Interviewer: The target is a bacterial DUF3630 family protein, with this sequence: MASSLAAVEEPQMNWRIAQTDRDAEVVMLVNPALDWDSFPTLAEALLQEWELVALERECSADRHSWLLEFEGSRFRLEYEHYSGCWLAVEQPADAEVLLWLARQHQG

The starting binder is a nanobody: EVQLLESGGGEVQPGGSLRLSCAASGFTFSDNAMSWYRQAPGKQREWVSGITSDGGIYYAESVKGRFTISRDNAKNTLYLQMSSLRAEDTAVYYCAKLKYKPLPPPGGYRMELYWGQGTLVTVKP

Backbone model:
């Protein structure tokens, strides 16, 4: 009966880190359900999992840009149709915190 | 005027169940993603679950498998079915949506969370 038990609990949040670019100080993210319309809901799930706080939530017709905070450090979560989704720092001093945070969630 | 009115809170024993409701008005409910948040005493308000306008469903890790979010677009109502309740689920629960505020030129929008007055859920020791 083992083959009939192939059901695997699917993750309800499906964010993954696709790449960490240390030179650009950017963490590229992927989520198969992500588009412009789903971004706010999926982003709230990311914030909860990564313990981030949103300070500003901005959007336009083709992008989202959320200003986030983690323990005093600030990052931008960006979504753009052609470029995808990523976290970047507001100031270079926050890069090591971002890179550390990404490592905690690398799986 | 946007109104969100939560109800269904109360006292419950550990392991018990409650169903929360949120009556919504003043906007086109079916076009909007909706969320539940909660705030325990002395804690920051935290996201619990969200449901997109096309029915995508997402949960915080702490409630997966125990809570079920749903919506009834004909009744303009959001629900949260809570089961297997624990003491750490004690909080005021809020129904929420994003409101869009236009920015001055060059344009775009700032989104702000709007939520109701909340409904208290107490899980007894």
């Amino acid at each position: 009966m083992a083959s009939s038990l192939a059901a695997v609990e699917e993750p309800q949040m499906n964010w993954r880190i696709a790449q960490t670019d240390r030179d650009a100080e950017v963490v590229m993210l992927v989520n198969p359900a992500l588009d412009w319309d789903s971004f706010p809901t999926l982003a709230e799930a990311l914030l909860q999992e990564w313990e981030l706080v949103a300070l500003e939530r901005e959007c336009s017709a083709d992008r989202h840009s959320w200003l986030l905070e983690f323990e005093g450090s600030r990052f931008r979560l960006e979504y753009e149709h052609y470029s995808g989704c990523w976290l970047a720092v507001e100031q270079p001093a926050d890069a090591e915190v971002l890179l550390w945070l990404a490592r905690q969630h690398q799986g | 005027e946007v109104q969100l009115l939560e109800s269904g809170g109360g006292e419950v024993q550990p392991g018990g169940s409650l169903r929360l409701s949120c009556a919504a008005s003043g906007f086109t409910f079916s076009d909007n993603a909706m969320s539940w948040y909660r705030q325990a005493p002395g804690k920051q308000r935290e996201w619990v679950s969200g449901i997109t306008s096309d029915g995508g469903i997402y949960y915080a890790e702490s409630v997966k498998g125990r809570f079920t979010i749903s919506r009834d677009n004909a009744k303009n109502t959001l629900y949260l079915q809570m089961s297997s309740l624990r003491a750490e689920d004690t909080a005021v629960y809020y129904c929420a949506k994003l409101k869009y505020k236009p920015l001055p030129p060059p344009g775009g929008y700032r989104m702000e969370l709007y939520w109701g007055q909340g409904t208290l859920v107490t899980v007894k020791p």

Where do they meet?

Designer: All structures and outcomes here are computed by a model, not measured, so real binding may differ. Numbering runs sequentially along each chain, not by an antibody scheme. A target helix carrying P40, T41, E44, A45 and Q48 mostly faces the binder's framework and CDR2 loop. Beside it, a target strand running from E56 to S60 pairs with the backbone of the binder's CDR3.

Interviewer: What does R110Y, in CDR3, do?

Designer: It comes out behind the starting design in the prediction, so the start remains our baseline, the best design so far. The binder's R110 forms salt bridges with target E56 and E58, which a neutral tyrosine cannot do. Losing the charge is a plausible cause, but the variant cannot be placed reliably on the target.

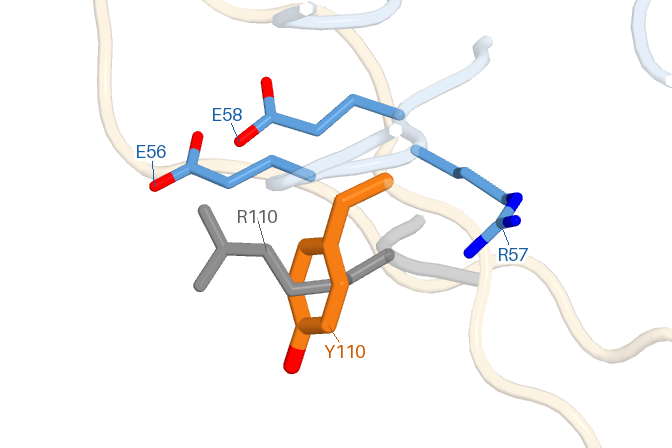
R110Y overlaid on the baseline's pose near target E56, R57 and E58, with the old side chain gray, the new one orange and target residues blue. Only one of the repeated predictions is pictured each time, with dashes for its possible hydrogen bonds; the text follows the consensus of the predictions, so the two can differ.

Interviewer: And L98Y, in the same loop?

Designer: Predicted affinity is higher, and this variant becomes the baseline. Leucine rests against target P40 alone. Tyrosine keeps that contact, reaches E44, R57 and W66, and hydrogen-bonds to E44. The binder's M111 meanwhile trades target W66 for P40. The larger ring seems to fill the space between helix and strands.

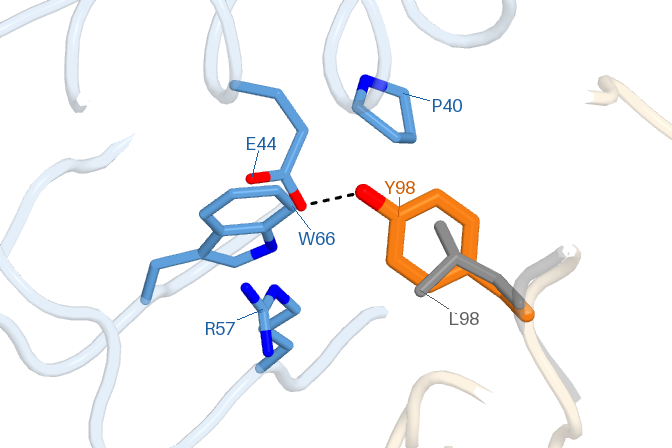
L98Y with target P40, E44, R57 and W66.

Interviewer: How does G56R, in CDR2, fare?

Designer: It comes out ahead in the prediction and joins L98Y in the baseline. Glycine has no consistent contact, whereas arginine lies against target E10 and forms a salt bridge with D35. A long, positive side chain probably suits this acidic edge of the site.

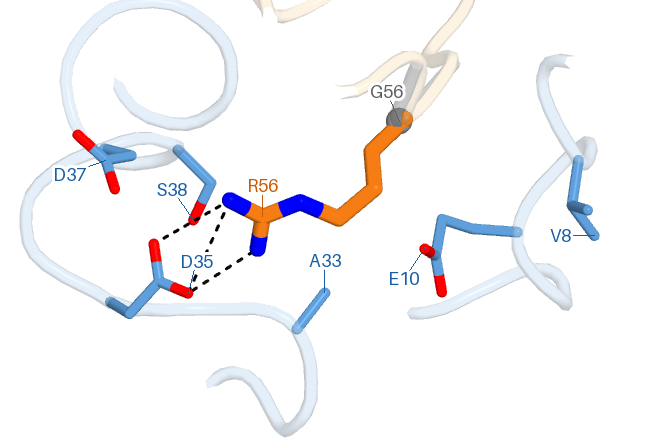
G56R, with the old binder overlaid on the new pose, near target E10, A33 and D35.

Interviewer: What about M111W, back in CDR3?

Designer: Predicted affinity is far lower. Methionine nestles among target P40, R57 and C59 while its backbone hydrogen-bonds to that of R57. The variant has no dependable modelled position, so I can only infer that a bulky, rigid ring does not fit where the flexible chain does.

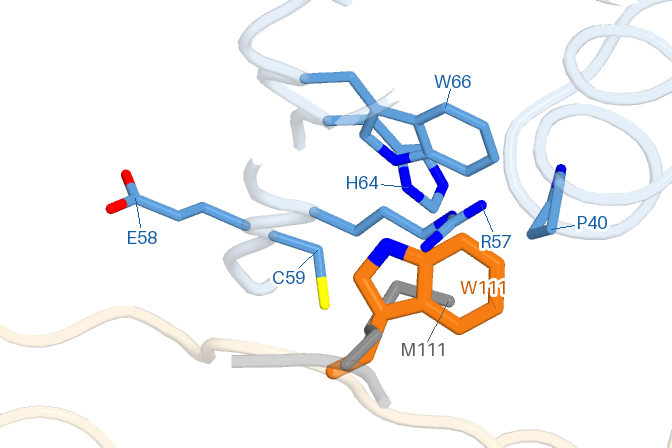
M111W with target P40, R57, C59 and W66.

Interviewer: What happens with R110P?

Designer: This variant falls far behind in the prediction. In the current baseline, arginine lies against target E56; with proline, the binder's placement is uncertain. Proline removes the charge, as tyrosine does, but also constrains the backbone, which may disturb the strand pairing made by binder residues 109 and 111 on either side.

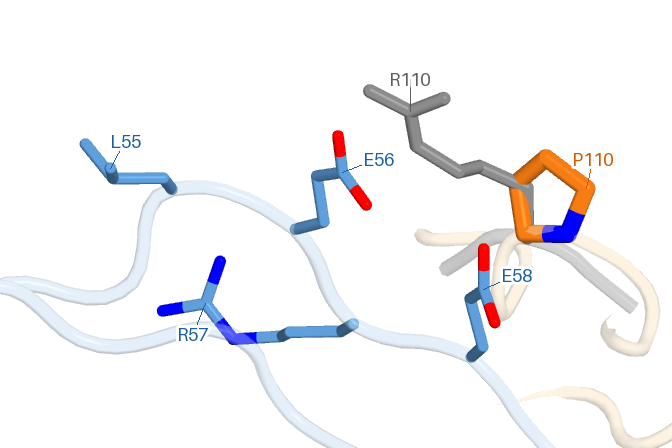
R110P with target E56, R57 and E58.

Interviewer: And Y98F, which removes the tyrosine's hydroxyl?

Designer: Predicted affinity is about the same, and Y98 stays. Phenylalanine loses the hydrogen bond to target E44, but still contacts P40, E44 and R57, and touches W66 too. That suggests the aromatic ring, more than the hydroxyl, provides the advantage over leucine.

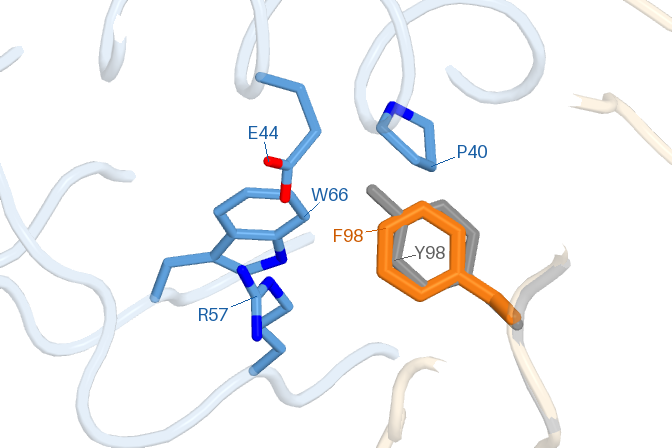
Y98F with target P40, E44, R57 and W66.

Interviewer: In the binder's CDR1, what does A33F do?

Designer: It comes out far behind in the prediction. Alanine only grazes target T41, and phenylalanine only grazes P40 and T41, so the contacts do not explain the drop. The ring might crowd the binder's own neighbouring loops.

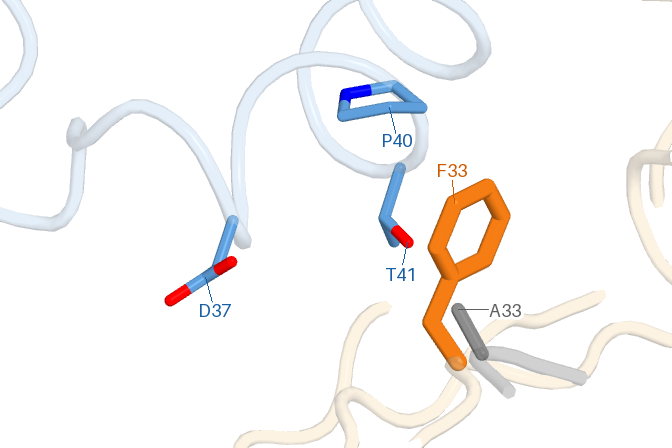
Binder mutation A33F with target D37, P40 and T41.

Interviewer: How about Y58V, in CDR2?

Designer: Predicted affinity is far higher, so the baseline now carries Y58V with G56R and L98Y. Tyrosine contacts target A33, T41 and L42, while valine sits against T41 and A45. Elsewhere, binder W47 gains contact with target Q48 and binder T52 with target T41, though binder E46 loses a hydrogen bond to Q48. The compact side chain may let this whole face settle better against the helix.

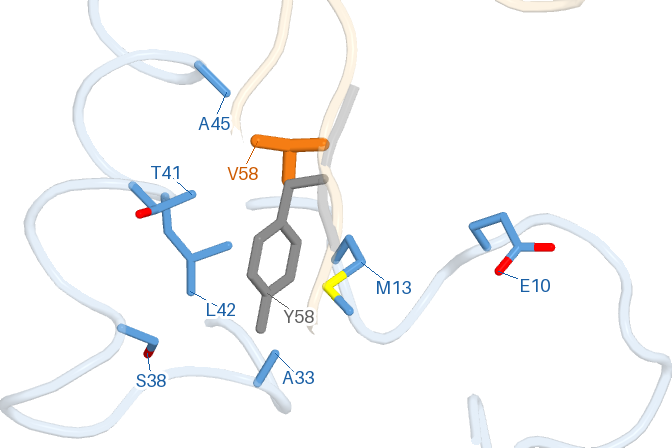
Y58V with target A33, T41, L42 and A45.

Interviewer: What does Y109K do in CDR3?

Designer: The prediction puts it far behind the baseline. Y109 makes a backbone hydrogen bond with target C59. Lysine could in principle make the same bond, yet the variant has no trustworthy placement. Perhaps the aromatic ring helps hold the loop in the shape needed for pairing.

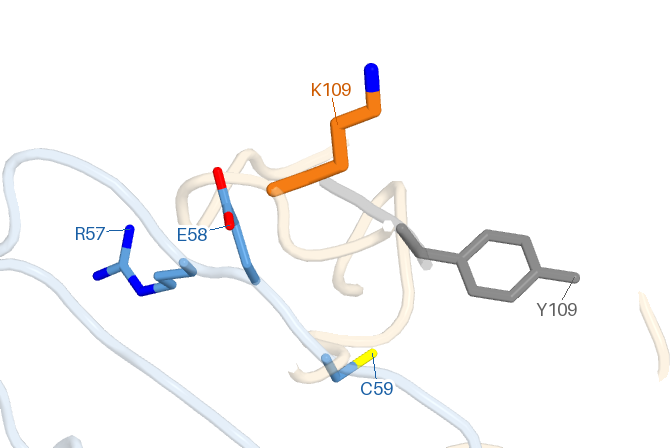
Y109K overlaid on the baseline's pose near target R57, E58 and C59.

Interviewer: And G50T, at the start of CDR2?

Designer: Predicted affinity is much lower. Glycine scarcely reaches target T41. Threonine makes fuller contact with it, but binder T52 loses target S38 and binder V58 loses target A45. The added side chain appears to act as a wedge, holding its neighbours away from the helix.

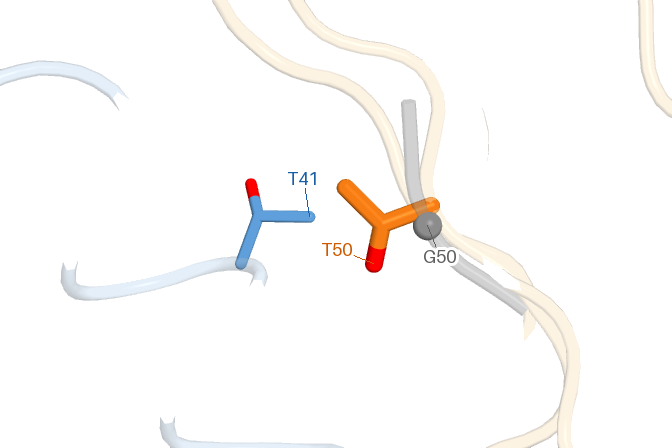
G50T with target T41.

Interviewer: What about another glycine, with G108N in CDR3?

Designer: It comes out about level in the prediction and is not carried forward. Either residue just brushes target C59 and S60. Binder Y109 gains some packing against C59, with no evident benefit. This position seems to have room for a modest side chain.

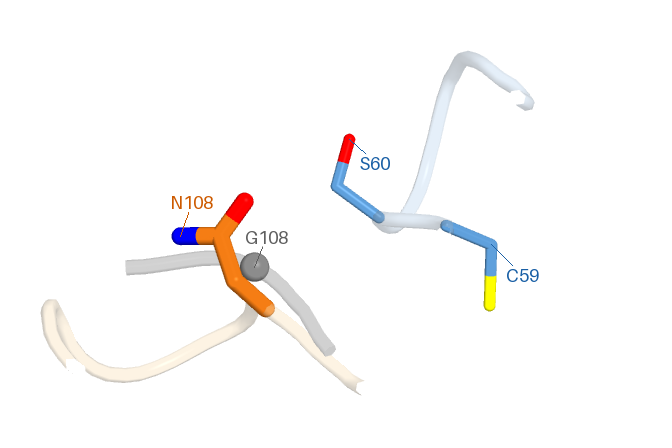
G108N with target C59 and S60.

Interviewer: How does I57T, in CDR2, compare?

Designer: Predicted affinity hardly changes, so the binder keeps I57. Both isoleucine and the smaller, more polar threonine make only glancing contact with target M13, and binder Y109 again gains contact with target C59. The side chain at binder position 57 probably contributes little to the interface.

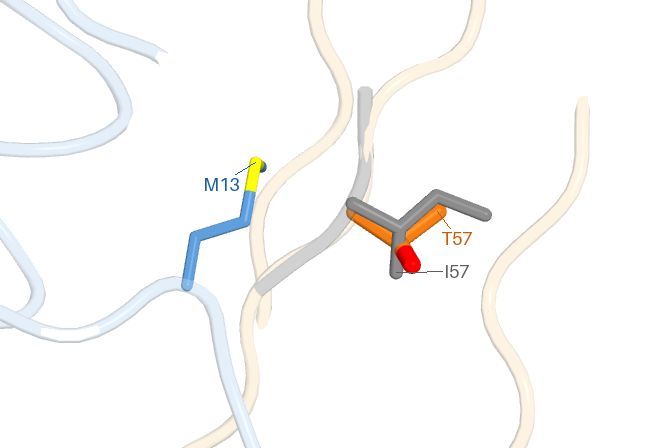
I57T with target M13.

Interviewer: And a larger residue there, I57F?

Designer: The prediction is again roughly a tie, and the baseline stands. Phenylalanine skims target Q12 as well as M13, without settling against either. Tolerance of both a small polar group and a large ring fits a position on the rim.

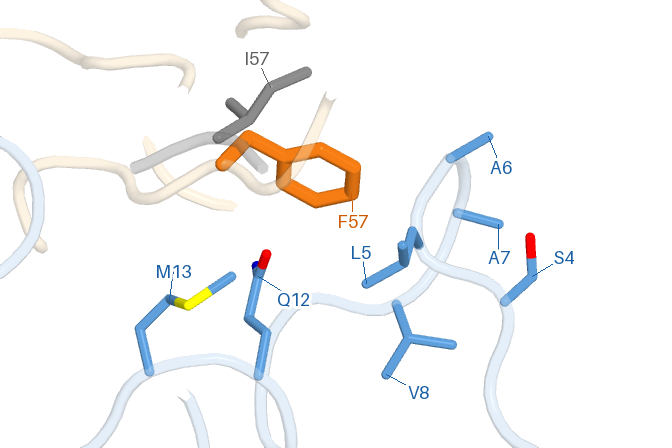
I57F with target Q12, M13 and residues S4 to V8.

Interviewer: Returning to CDR3, what does M111E do?

Designer: It ends up far behind in the prediction. Glutamate keeps the backbone bond to target R57 and the contacts with R57 and C59, and even hydrogen-bonds to W66, but it loses P40. Burying a charge probably costs more than the new bond returns. Taken with M111W, this points to a space that suits a nonpolar chain of moderate size.

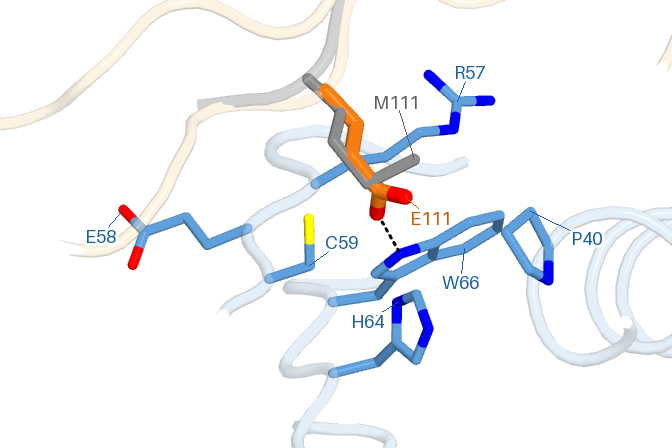
M111E with target P40, R57, C59 and W66.

Interviewer: What happens with R56N in CDR2?

Designer: Predicted affinity is lower. In this baseline, arginine forms a salt bridge with target D35 and a hydrogen bond to the backbone of target A33. Asparagine makes neither and only just reaches A33, presumably because it is short and uncharged.

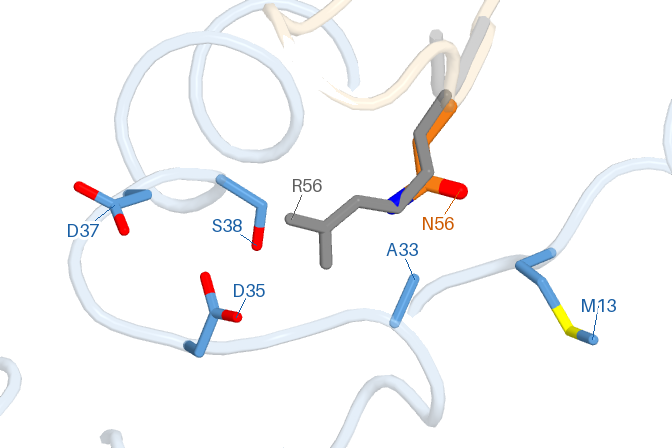
R56N with target A33 and D35.

Interviewer: And R56F?

Designer: That variant comes out far behind in the prediction, so R56 stays. Phenylalanine lies against target A33 and L42 but gives up both polar interactions, and binder V58 loses contact with target A45. The ring may shift CDR2 on the helix, which would explain a larger penalty than asparagine's.

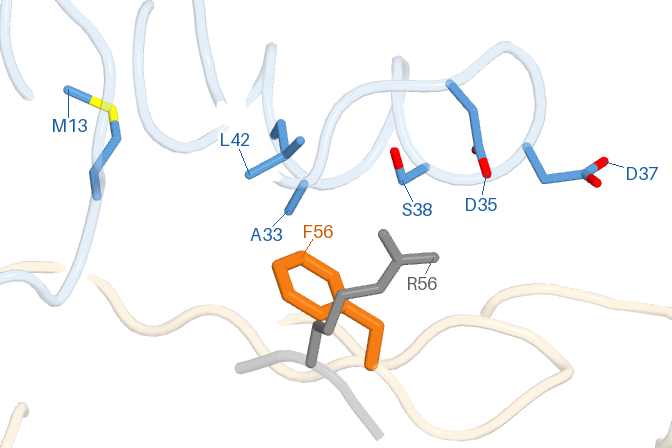
R56F with target A33, D35 and L42.

Interviewer: How does L103K, in CDR3, fare?

Designer: Predicted affinity is essentially unchanged, and L103 is kept. Leucine rests against target E58; lysine does too, and adds a salt bridge to it. The new pairing may only repay the cost of taking water away from the charges and ordering a flexible side chain.

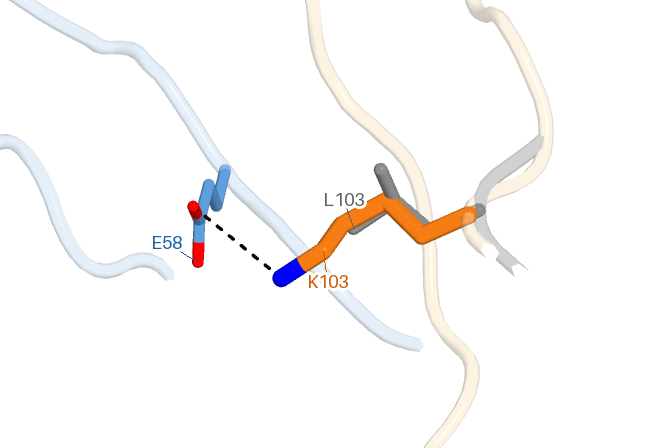
L103K with target E58.

Interviewer: Which design is best overall?

Designer: The one combining G56R, Y58V and L98Y. It comes out far ahead of the start in the prediction, and its interface is modelled with confidence. Its sequence is: EVQLLESGGGEVQPGGSLRLSCAASGFTFSDNAMSWYRQAPGKQREWVSGITSDGRIVYAESVKGRFTISRDNAKNTLYLQMSSLRAEDTAVYYCAKYKYKPLPPPGGYRMELYWGQGTLVTVKP

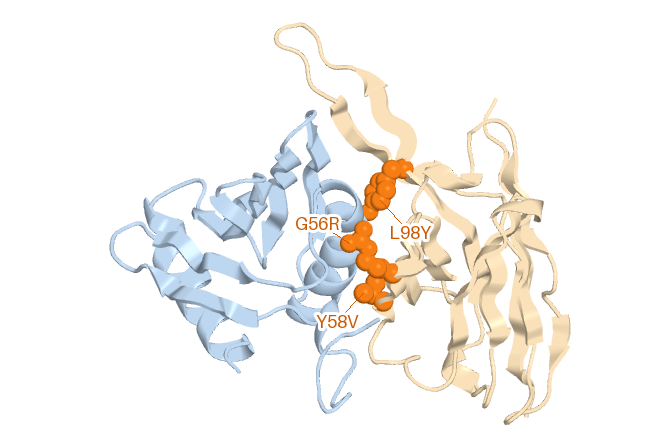
The whole final complex, with the target pale blue, the binder pale orange and the side chains of G56R, Y58V and L98Y as orange spheres.

Interviewer: So what does this target want from a binder?

Designer: Along the target helix, the predictions favor a close fit, with glycine at binder position 50 and a compact valine at 58 against target T41 and A45. Binder Y37, W47 and T52 also contact this helix, though no variant tests them. Nearby, they favor arginine at binder position 56, long and positive enough to pair with target D35. Between helix and strands, they favor an aromatic ring at 98, either tyrosine or phenylalanine.

Along the target strand, the favored arrangement has binder Y109 and M111 pairing through their backbones with target C59 and R57. The methionine supplies a flexible, nonpolar side chain, and R110 sets a positive charge beside the target's glutamates.

Binder positions 57, 103 and 108 accept the mutations tried, without predicted gain. The predictions argue against added bulk at binder positions 33 and 50, loss of the arginine at 56 or 110, lysine at 109, proline within the paired stretch, and a large ring or negative charge at 111.